Mutating a nanobody against ribosomal protein uL18

The target is the large ribosomal subunit protein uL18 from Malacoplasma penetrans.

Target sequence: MKNINLNRKEKRTERHKKVLRKFRKIDNDLPRLRITKTNQHIFAQLLDDNKNIVIASSSSVQLKLANGNIENSKKVGEDIAKKAISKKIKAINFDCGGSKYHGRVSALADAARKTGLKF

Starting nanobody, numbered sequentially along the chain: QVQLVESGGGLVQAGGSLRLSCAASESTFSTYNAGWFRQAPGPEREFVATIDSSDGDPYYRNSVKGRFTISRDNAKNTVYLQMNNMKPEDTAVYYCAAIRPYSLFRPDGTEYWGQGTQVTVSS

Predicted starting complex, target first:
């Protein structure tokens, strides 16, 4: 019998399932902007789930930043938004990958919105 | 503060049509994205249709594309939802929304909600 308490990885997986269920409630075919993070870095992928391709990507690693802190997360958000807009994508579904919409993730999202993405 | 008042809800047979209207109390409504969300029994309102205030582009949930049309008349501070070929699964309370700029689809991006109007589609 499985333990009633979920470990840290299982809790993240369950939160991500909840996020994906919310996308089903939105029910549109817009690209998905998926955010993942590690202790040191933050990553953004713009995904076309219908074609199973990555349209564009950015990260604190790609931008050669020392880390994915709040200030650098803003730079990643700006970069991915510019790449999306250059491909004529102005509206997306934001997917924080089971992370809280807070701190580094919200800083990235706010910068993406200020650059022109809508979600 | 913007007040939103929905009208046009009611009972319709499957395949029928209804037109919802949402009148806003303030002309500043024109600076918000406008939209319609709906809530069947359950915890959250789901996106139905929005219209972007900056360029007038509409967005629709897939299950209503081709059947529903959102439109907006800024001179009347009013947003409309024309609902054609209605199905029992469209049964819900429909809410008008004044949505913050750069937000379109998430309920938590909505600044002001209407009180809701019941739409019931009988089979």
């Amino acid at each position: 019998m499985k333990n009633i308490n979920l470990n840290r990885k299982e809790k993240r997986t369950e939160r991500h399932k909840k996020v994906l269920r919310k996308f089903r409630k939105i029910d549109n075919d817009l690209p998905r902007l998926r955010i993942t993070k590690t202790n040191q870095h933050i990553f953004a992928q713009l995904l076309d789930d219908n074609k199973n391709i990555v349209i564009a990507s950015s990260s604190s690693v790609q931008l050669k930043l020392a880390n994915g802190n709040i200030e650098n997360s803003k730079k990643v958000g700006e970069d991915i938004a510019k790449k999306a807009i250059s491909k004529k994508i102005k509206a997306i579904n934001f997917d924080c990958g089971g992370s809280k919409y807070h701190g580094r993730v919200s800083a990235l999202a706010d910068a993406a919105r200020k650059t022109g993405l809508k979600f | 503060q913007v007040q939103l008042v929905e009208s046009g809800g009611g009972l319709v047979q499957a395949g029928g049509s209804l037109r919802l209207s949402c009148a806003a109390s303030e002309s500043t409504f024109s600076t918000y994205n406008a939209g319609w969300f709906r809530q069947a029994p359950g915890p959250e309102r789901e996106f139905v249709a929005t219209i972007d205030s900056s360029d007038g582009d509409p967005y629709y949930r897939n299950s209503v594309k081709g059947r529903f049309t959102i439109s907006r008349d800024n001179a009347k501070n009013t947003v409309y939802l024309q609902m054609n070929n209605m199905k029992p699964e469209d049964t819900a309370v429909y809410y008008c929304a004044a949505i913050r700029p750069y937000s379109l689809f998430r309920p938590d991006g909505t600044e002001y909600w209407g009180q809701g109007t019941q739409v019931t589609v009988s089979s």

All structures and effects described here are predictions from a structural model, plausible but untested by experiment.

The first mutant combines D55H and Y59L in CDR2 with S103I in CDR3. Next to the starting design, our initial incumbent, it is predicted to bind far worse. The binder's Asp55 had a salt bridge to target Lys90, Tyr59 rested against target Ala91, and Ser103 only grazed the target. The mutant has no reliable placement, so its contacts cannot be read, and it is dropped.

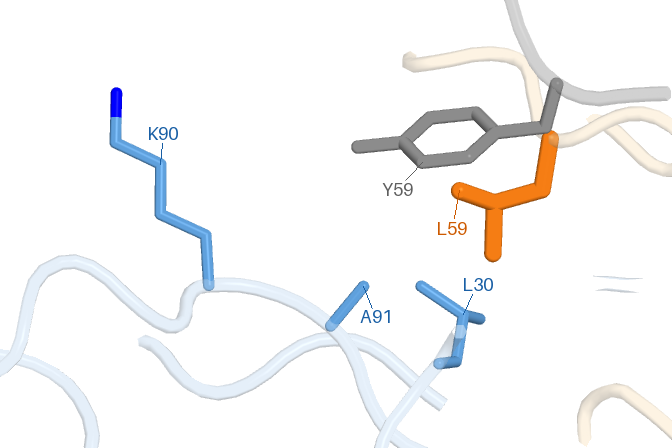
Y59L near target Leu30, Lys90 and Ala91, with the old side chain gray, the new one orange and target residues blue. Here and below, any dashes link polar atoms that lie close in one sampled model; the text goes by what most predictions agree on, which may be fewer bonds.

The next mutant carries S54D and S103G. In comparison to the incumbent, it shows a predicted gain in affinity. Binder position 54 trades a hydrogen bond to target Lys118 for a salt bridge, while Gly103 only brushes target Phe119. Elsewhere, the binder's Asp52 and Lys65 pair with target Lys90 and Asp29, and its Arg106 meets target Tyr101. An acid plausibly suits this lysine-rich patch, though either mutation could be responsible. Both are kept.

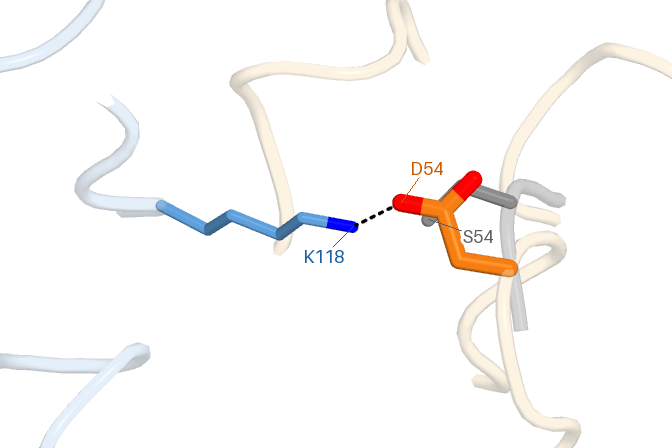
S54D beside target Lys118.

Judged against the new incumbent, D55G, G103K and D108E together confer greatly diminished binding in the model. The binder's Asp55 and Asp108 had salt bridges to target Lys90 and Arg113, and no trustworthy pose emerges without them. Removing an acid and adding a lysine may suit this basic surface poorly. The incumbent stays.

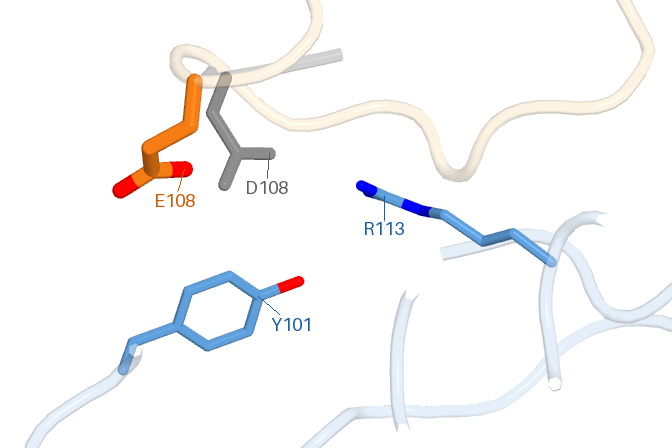
D108E near target Tyr101 and Arg113, with the mutant laid onto the earlier design's pose.

Y102N and G103Y follow in CDR3. Next to the incumbent, this variant is expected to bind better. Like the tyrosine it replaces, Asn102 lies against target Arg113 and pairs backbones with target Phe119, but it adds hydrogen bonds to Arg113 and contact with Lys118. Tyr103 both leans on Arg113 and hydrogen-bonds to it, which glycine did not. The binder's Glu44 gains a salt bridge to target Lys25, while contacts with target Asp29, Ala91 and Phe119 are lost elsewhere. The closer hold on Arg113 probably outweighs these losses, and both mutations carry forward.

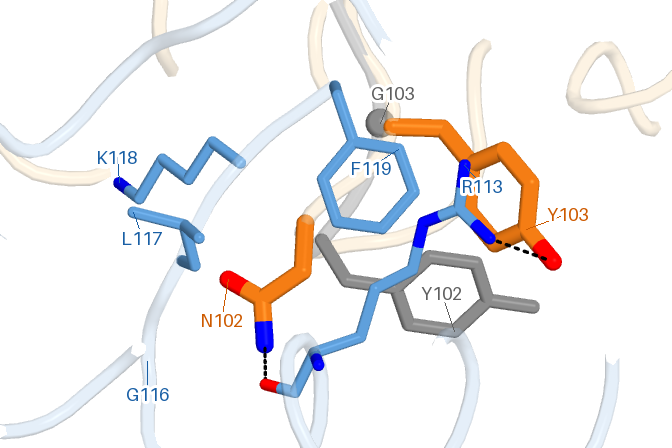
Y102N and G103Y among target Arg113, Lys118 and Phe119.

In comparison to the incumbent, the binder carrying D54N, D55E and Y59V shows a large loss of predicted affinity. The original residues supplied salt bridges to target Lys118 and Lys90 and contact with Ala91. Glu55 keeps its charge, but Asn54 is neutral and Val59 is much shorter. The model cannot settle on a pose, leaving the cause open, and the mutant is discarded.

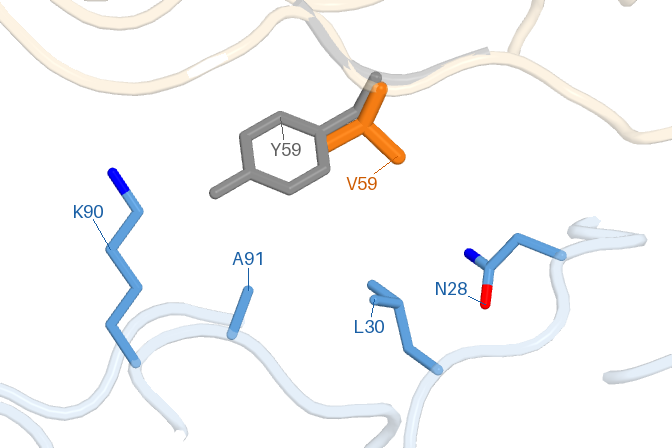
Y59V near target Leu30, Lys90 and Ala91, with the mutant laid onto the earlier design's pose.

Judged against the incumbent, the CDR3 set R106W, D108Q and T110V confers improved computed binding. The binder's Arg106 sat close to the like charge of target Arg113, whereas Trp106 nestles against target Phe94, Tyr101 and Phe119. Positions 108 and 110 have no lasting target contact just before or after the change. Binder Phe105 gains contact with target Ile26, and Asn102 loses it with Lys118. Replacing repulsion with aromatic packing is the likeliest explanation, and all three mutations are adopted.

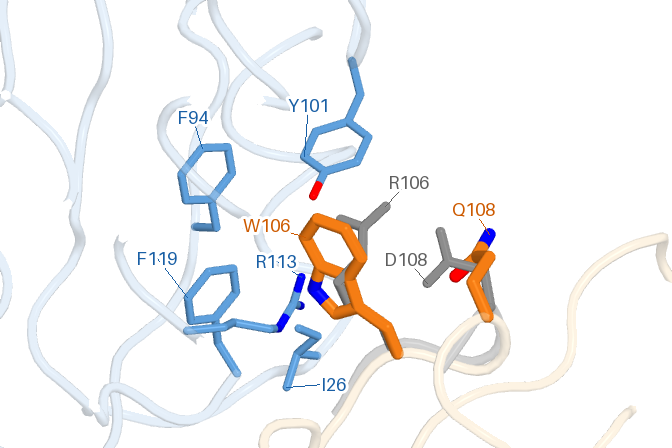
R106W and D108Q, with target Phe94, Tyr101, Arg113 and Phe119.

The following mutant has Y59K, N102K and L104G. Next to the incumbent, it is predicted to bind much worse. Binder Tyr59 had touched target Ala91, Asn102 had hydrogen-bonded to Arg113, and Leu104 had lain against Lys118. No dependable pose is found. The new lysines may be repelled by nearby basic residues, and glycine has no side chain to stand in for leucine. None is retained.

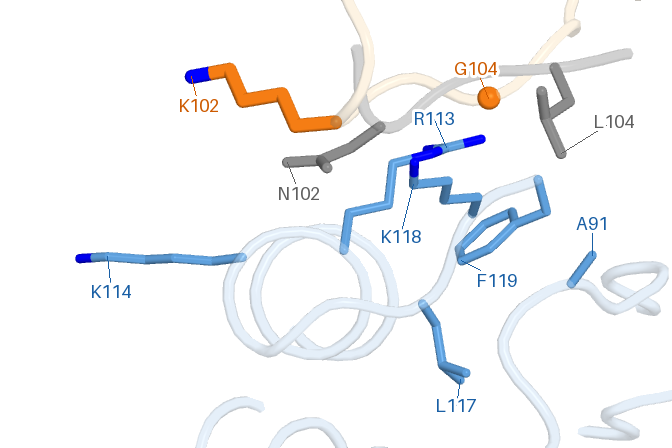
N102K and L104G near target Arg113, Lys118 and Phe119, with the mutant laid onto the earlier design's pose.

In comparison to the incumbent, the binder carrying D52E and D54S shows essentially no change in predicted affinity. Glu52 reproduces the aspartate's salt bridges to target Lys90 and Lys118. Ser54 gives up its bridge and only skims Lys118, while binder Asn102 regains contact with that lysine. The charge at 54 thus seems dispensable, at least with glutamate at 52. The incumbent stands.

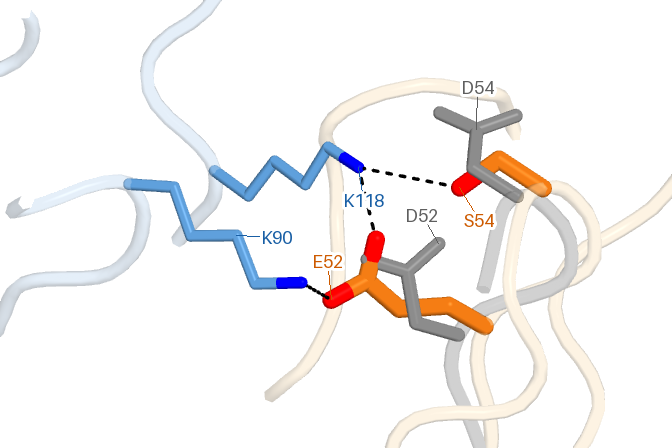
D52E and D54S beside target Lys90 and Lys118.

Judged against the incumbent, Y59I, Y103I and F105I confer sharply diminished binding in the model. Ile59 shifts from target Ala91 to Leu30. Ile103 touches target Arg113 and Phe119 but lacks the tyrosine's hydrogen bond. Ile105 reaches only target Leu30, where phenylalanine also covered Ile26 and Phe119, and binder Trp106 loses Phe119 too. Hydrophobicity alone apparently cannot replace the reach of these rings, and the mutant is set aside.

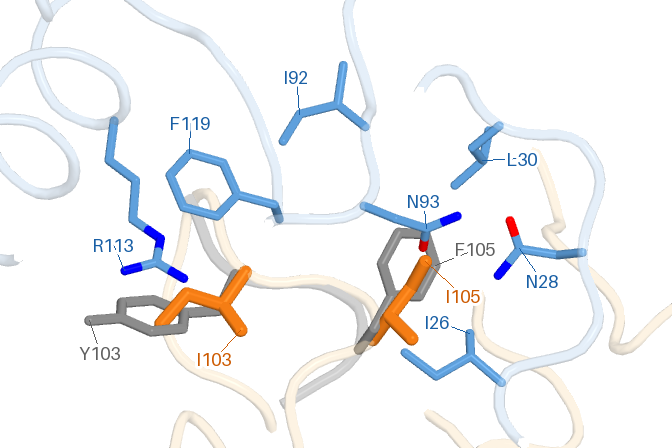
F105I and Y103I among target Ile26, Leu30, Arg113 and Phe119.

D57N in CDR2 comes paired with L104Y in CDR3. Next to the incumbent, this variant is expected to bind far worse. Asn57 loses the salt bridge to target Lys90. Tyr104 keeps contact with target Lys118 and adds packing and a backbone hydrogen bond with Phe119. However, binder Asp52 loses its Lys90 bridge and its packing against Lys118, and Asp55 takes over Asp54's bridge to Lys118. The disturbed charge network may cost more than the ring adds. The incumbent holds.

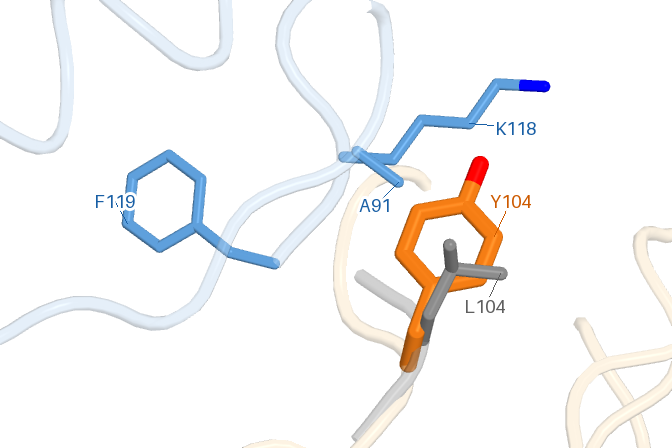
L104Y near target Ala91, Lys118 and Phe119.

In comparison to the incumbent, the binder carrying N102D and F105V shows a steep loss of computed affinity. Asp102 keeps its backbone bonds but loses the hydrogen bond to the backbone of target Arg113, consistent with aspartate lacking an amide donor. Val105 only grazes target Asn93 and Phe119, leaving Ile26 and Leu30 behind. New links from binder Lys65 to target Asp29 and from Pro101 to target Lys118 do not compensate, so the pair is dropped.

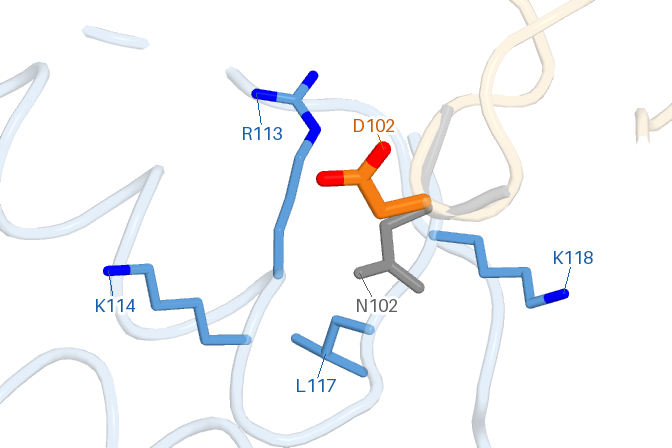
N102D near target Arg113, Lys114 and Lys118.

Judged against the incumbent, P101Y with W106L confers diminished predicted binding. The binder's new Tyr101 touches target Lys118 as lightly as proline did. Leu106 retains target Phe119 but no longer reaches Phe94 or the target's own Tyr101. The smaller side chain at 106 is the likelier cause, and neither mutation is kept.

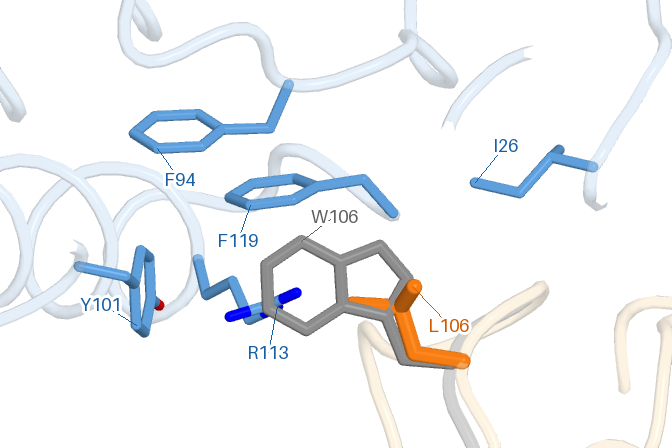
W106L among target Phe94, Tyr101 and Phe119.

Another mutant combines D54V and Y59V. Next to the incumbent, it is modelled to bind much worse. Val54 loses the salt bridge to target Lys118, and Val59 leaves Ala91 and merely brushes Leu30. Binder Lys65 pairs with target Asp29, but the Asp52 bridge to target Lys90 and the Tyr103 hydrogen bond to target Arg113 disappear. Since serine was tolerated at 54 alongside Glu52, losing Tyr59 may matter more. The incumbent remains.

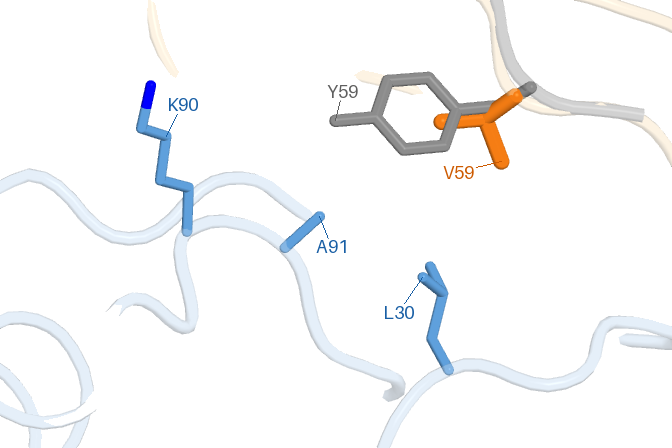
Y59V near target Leu30, Lys90 and Ala91.

In comparison to the incumbent, the binder carrying Y103S, F105T and W106M shows a large predicted loss of affinity. Ser103 no longer holds target Arg113, Thr105 withdraws from Ile26 and Leu30, and Met106 keeps only Phe119. Binder Asn102 also loses its bond to the backbone of target Arg113. The smaller side chains probably leave too much of this surface uncovered, and the mutant is discarded.

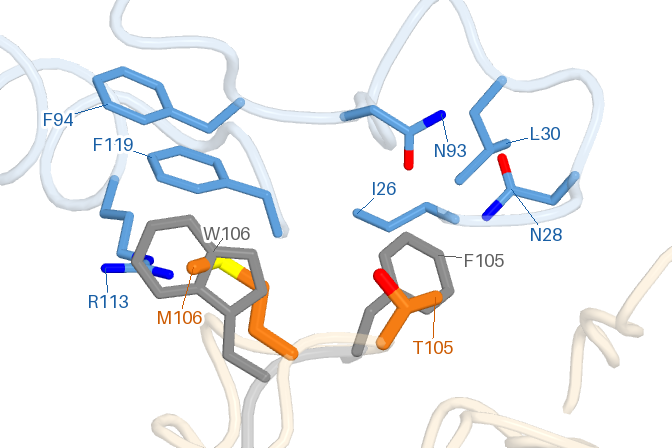
F105T and W106M among target Ile26, Leu30, Phe94 and Phe119.

Judged against the incumbent, D52L, D54M and W106L confer greatly diminished computed binding. Leu52 and Met54 cannot form the aspartates' salt bridges and make only glancing contact with the target's lysines. Leu106 loses the packing against target Phe94, Tyr101 and Phe119. Binder Asn102 gains a hydrogen bond to target Lys118, but both charge pairing and aromatic contact appear weakened. Nothing carries forward.

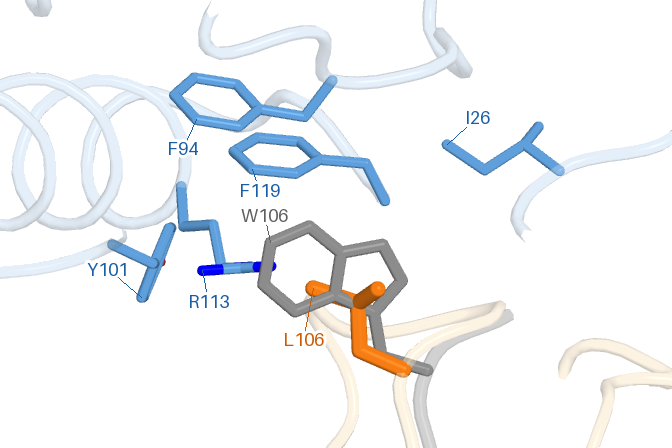
W106L near target Phe94, Tyr101, Arg113 and Phe119.

D57T, I99L and P101K come next. Set beside the incumbent, this variant is predicted to bind better. Thr57 replaces a salt bridge to target Lys90 with a hydrogen bond. Position 99 still has no persistent target contact, and Lys101 only brushes target Arg113. Binder Asn102 regains contact with target Lys118, while Asp52 loses its bridge to Lys90. These contacts do not explain the gain. The mutant becomes the incumbent.

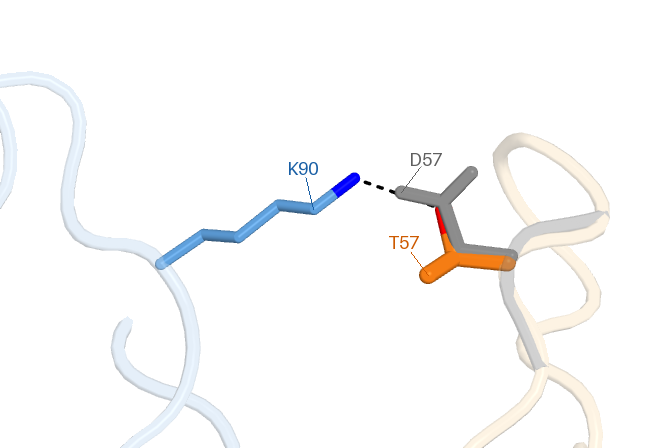
D57T beside target Lys90.

In comparison to this incumbent, the binder carrying N102F, Y103H and F105S shows a large loss of expected affinity. Phe102 lies against target Arg113, Gly116 and Lys118 but loses the hydrogen bonds to Arg113, while His103 preserves the tyrosine's contacts. Ser105 keeps only target Ile26. Binder Leu104 gains packing against target Phe119, but Trp106 loses it, and Asp55 loses its bridge to target Lys90. Positions 102 and 105 are the likelier causes, and the incumbent stays.

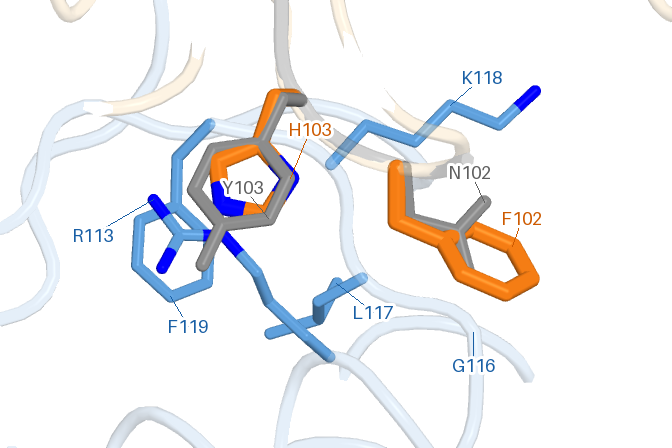
N102F and Y103H among target Arg113, Gly116, Lys118 and Phe119.

Judged against the incumbent, N102G, Y103I and W106I confer sharply diminished predicted binding. Gly102 retains only the bonds its backbone makes. Ile103 touches target Arg113 without a hydrogen bond, Ile106 falls short of the target's aromatic cluster, and binder Leu104 loses its backbone bond to target Phe119. The backbone bonds at 102 seem insufficient without the surrounding side chains, and the mutant is dropped.

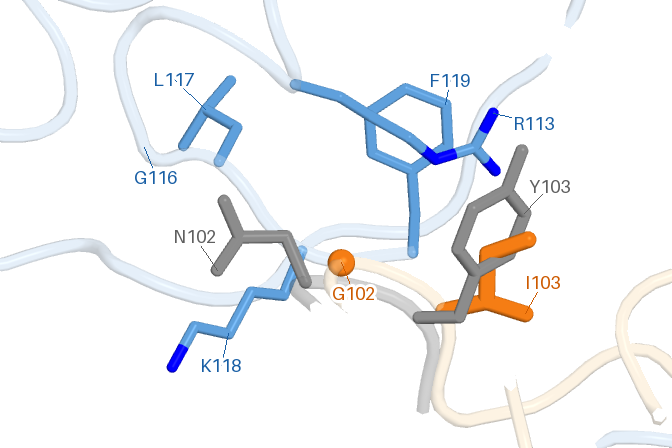
N102G and Y103I near target Arg113, Lys118 and Phe119.

The best design overall carries S54D, D57T, I99L, P101K, Y102N, S103Y, R106W, D108Q and T110V. It is predicted to bind far better than the start, with a confidently modelled interface.

Final sequence: QVQLVESGGGLVQAGGSLRLSCAASESTFSTYNAGWFRQAPGPEREFVATIDSDDGTPYYRNSVKGRFTISRDNAKNTVYLQMNNMKPEDTAVYYCAALRKNYLFWPQGVEYWGQGTQVTVSS

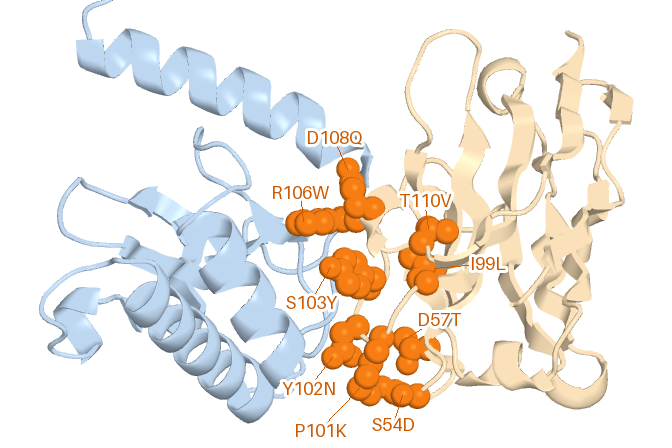
The whole final complex, with the target pale blue, the binder pale orange and side chains that differ from the start as orange spheres.

The predictions favor large aromatic side chains over the target's hydrophobic surface: binder Phe105 against Ile26, Leu30 and Phe119, Trp106 against Phe94, Tyr101 and Phe119, and Tyr59 against Leu30 and Ala91. Every mutant that gives up one of these rings is predicted to bind worse, though always with other mutations present. Around target Arg113, the model prefers an amide at binder position 102 and a hydrogen-bonding ring at 103, with the backbones of Asn102 and Leu104 bonded to target Phe119.

Target Lys90 and Lys118 appear to want acids at binder positions 52 and 55, with either aspartate or glutamate serving at 52. Small hydroxyl-bearing side chains can be tolerated at 54 and 57. The binder's framework residues Phe47, Arg61, Asn62 and Ser63 hold the target from Lys25 to Asp29, although no mutant tests them. The predictions argue against shrinking the aromatic rings, replacing CDR2 acids with hydrophobic residues, and putting positive charge at 102, 103 or 106, close to target Arg113.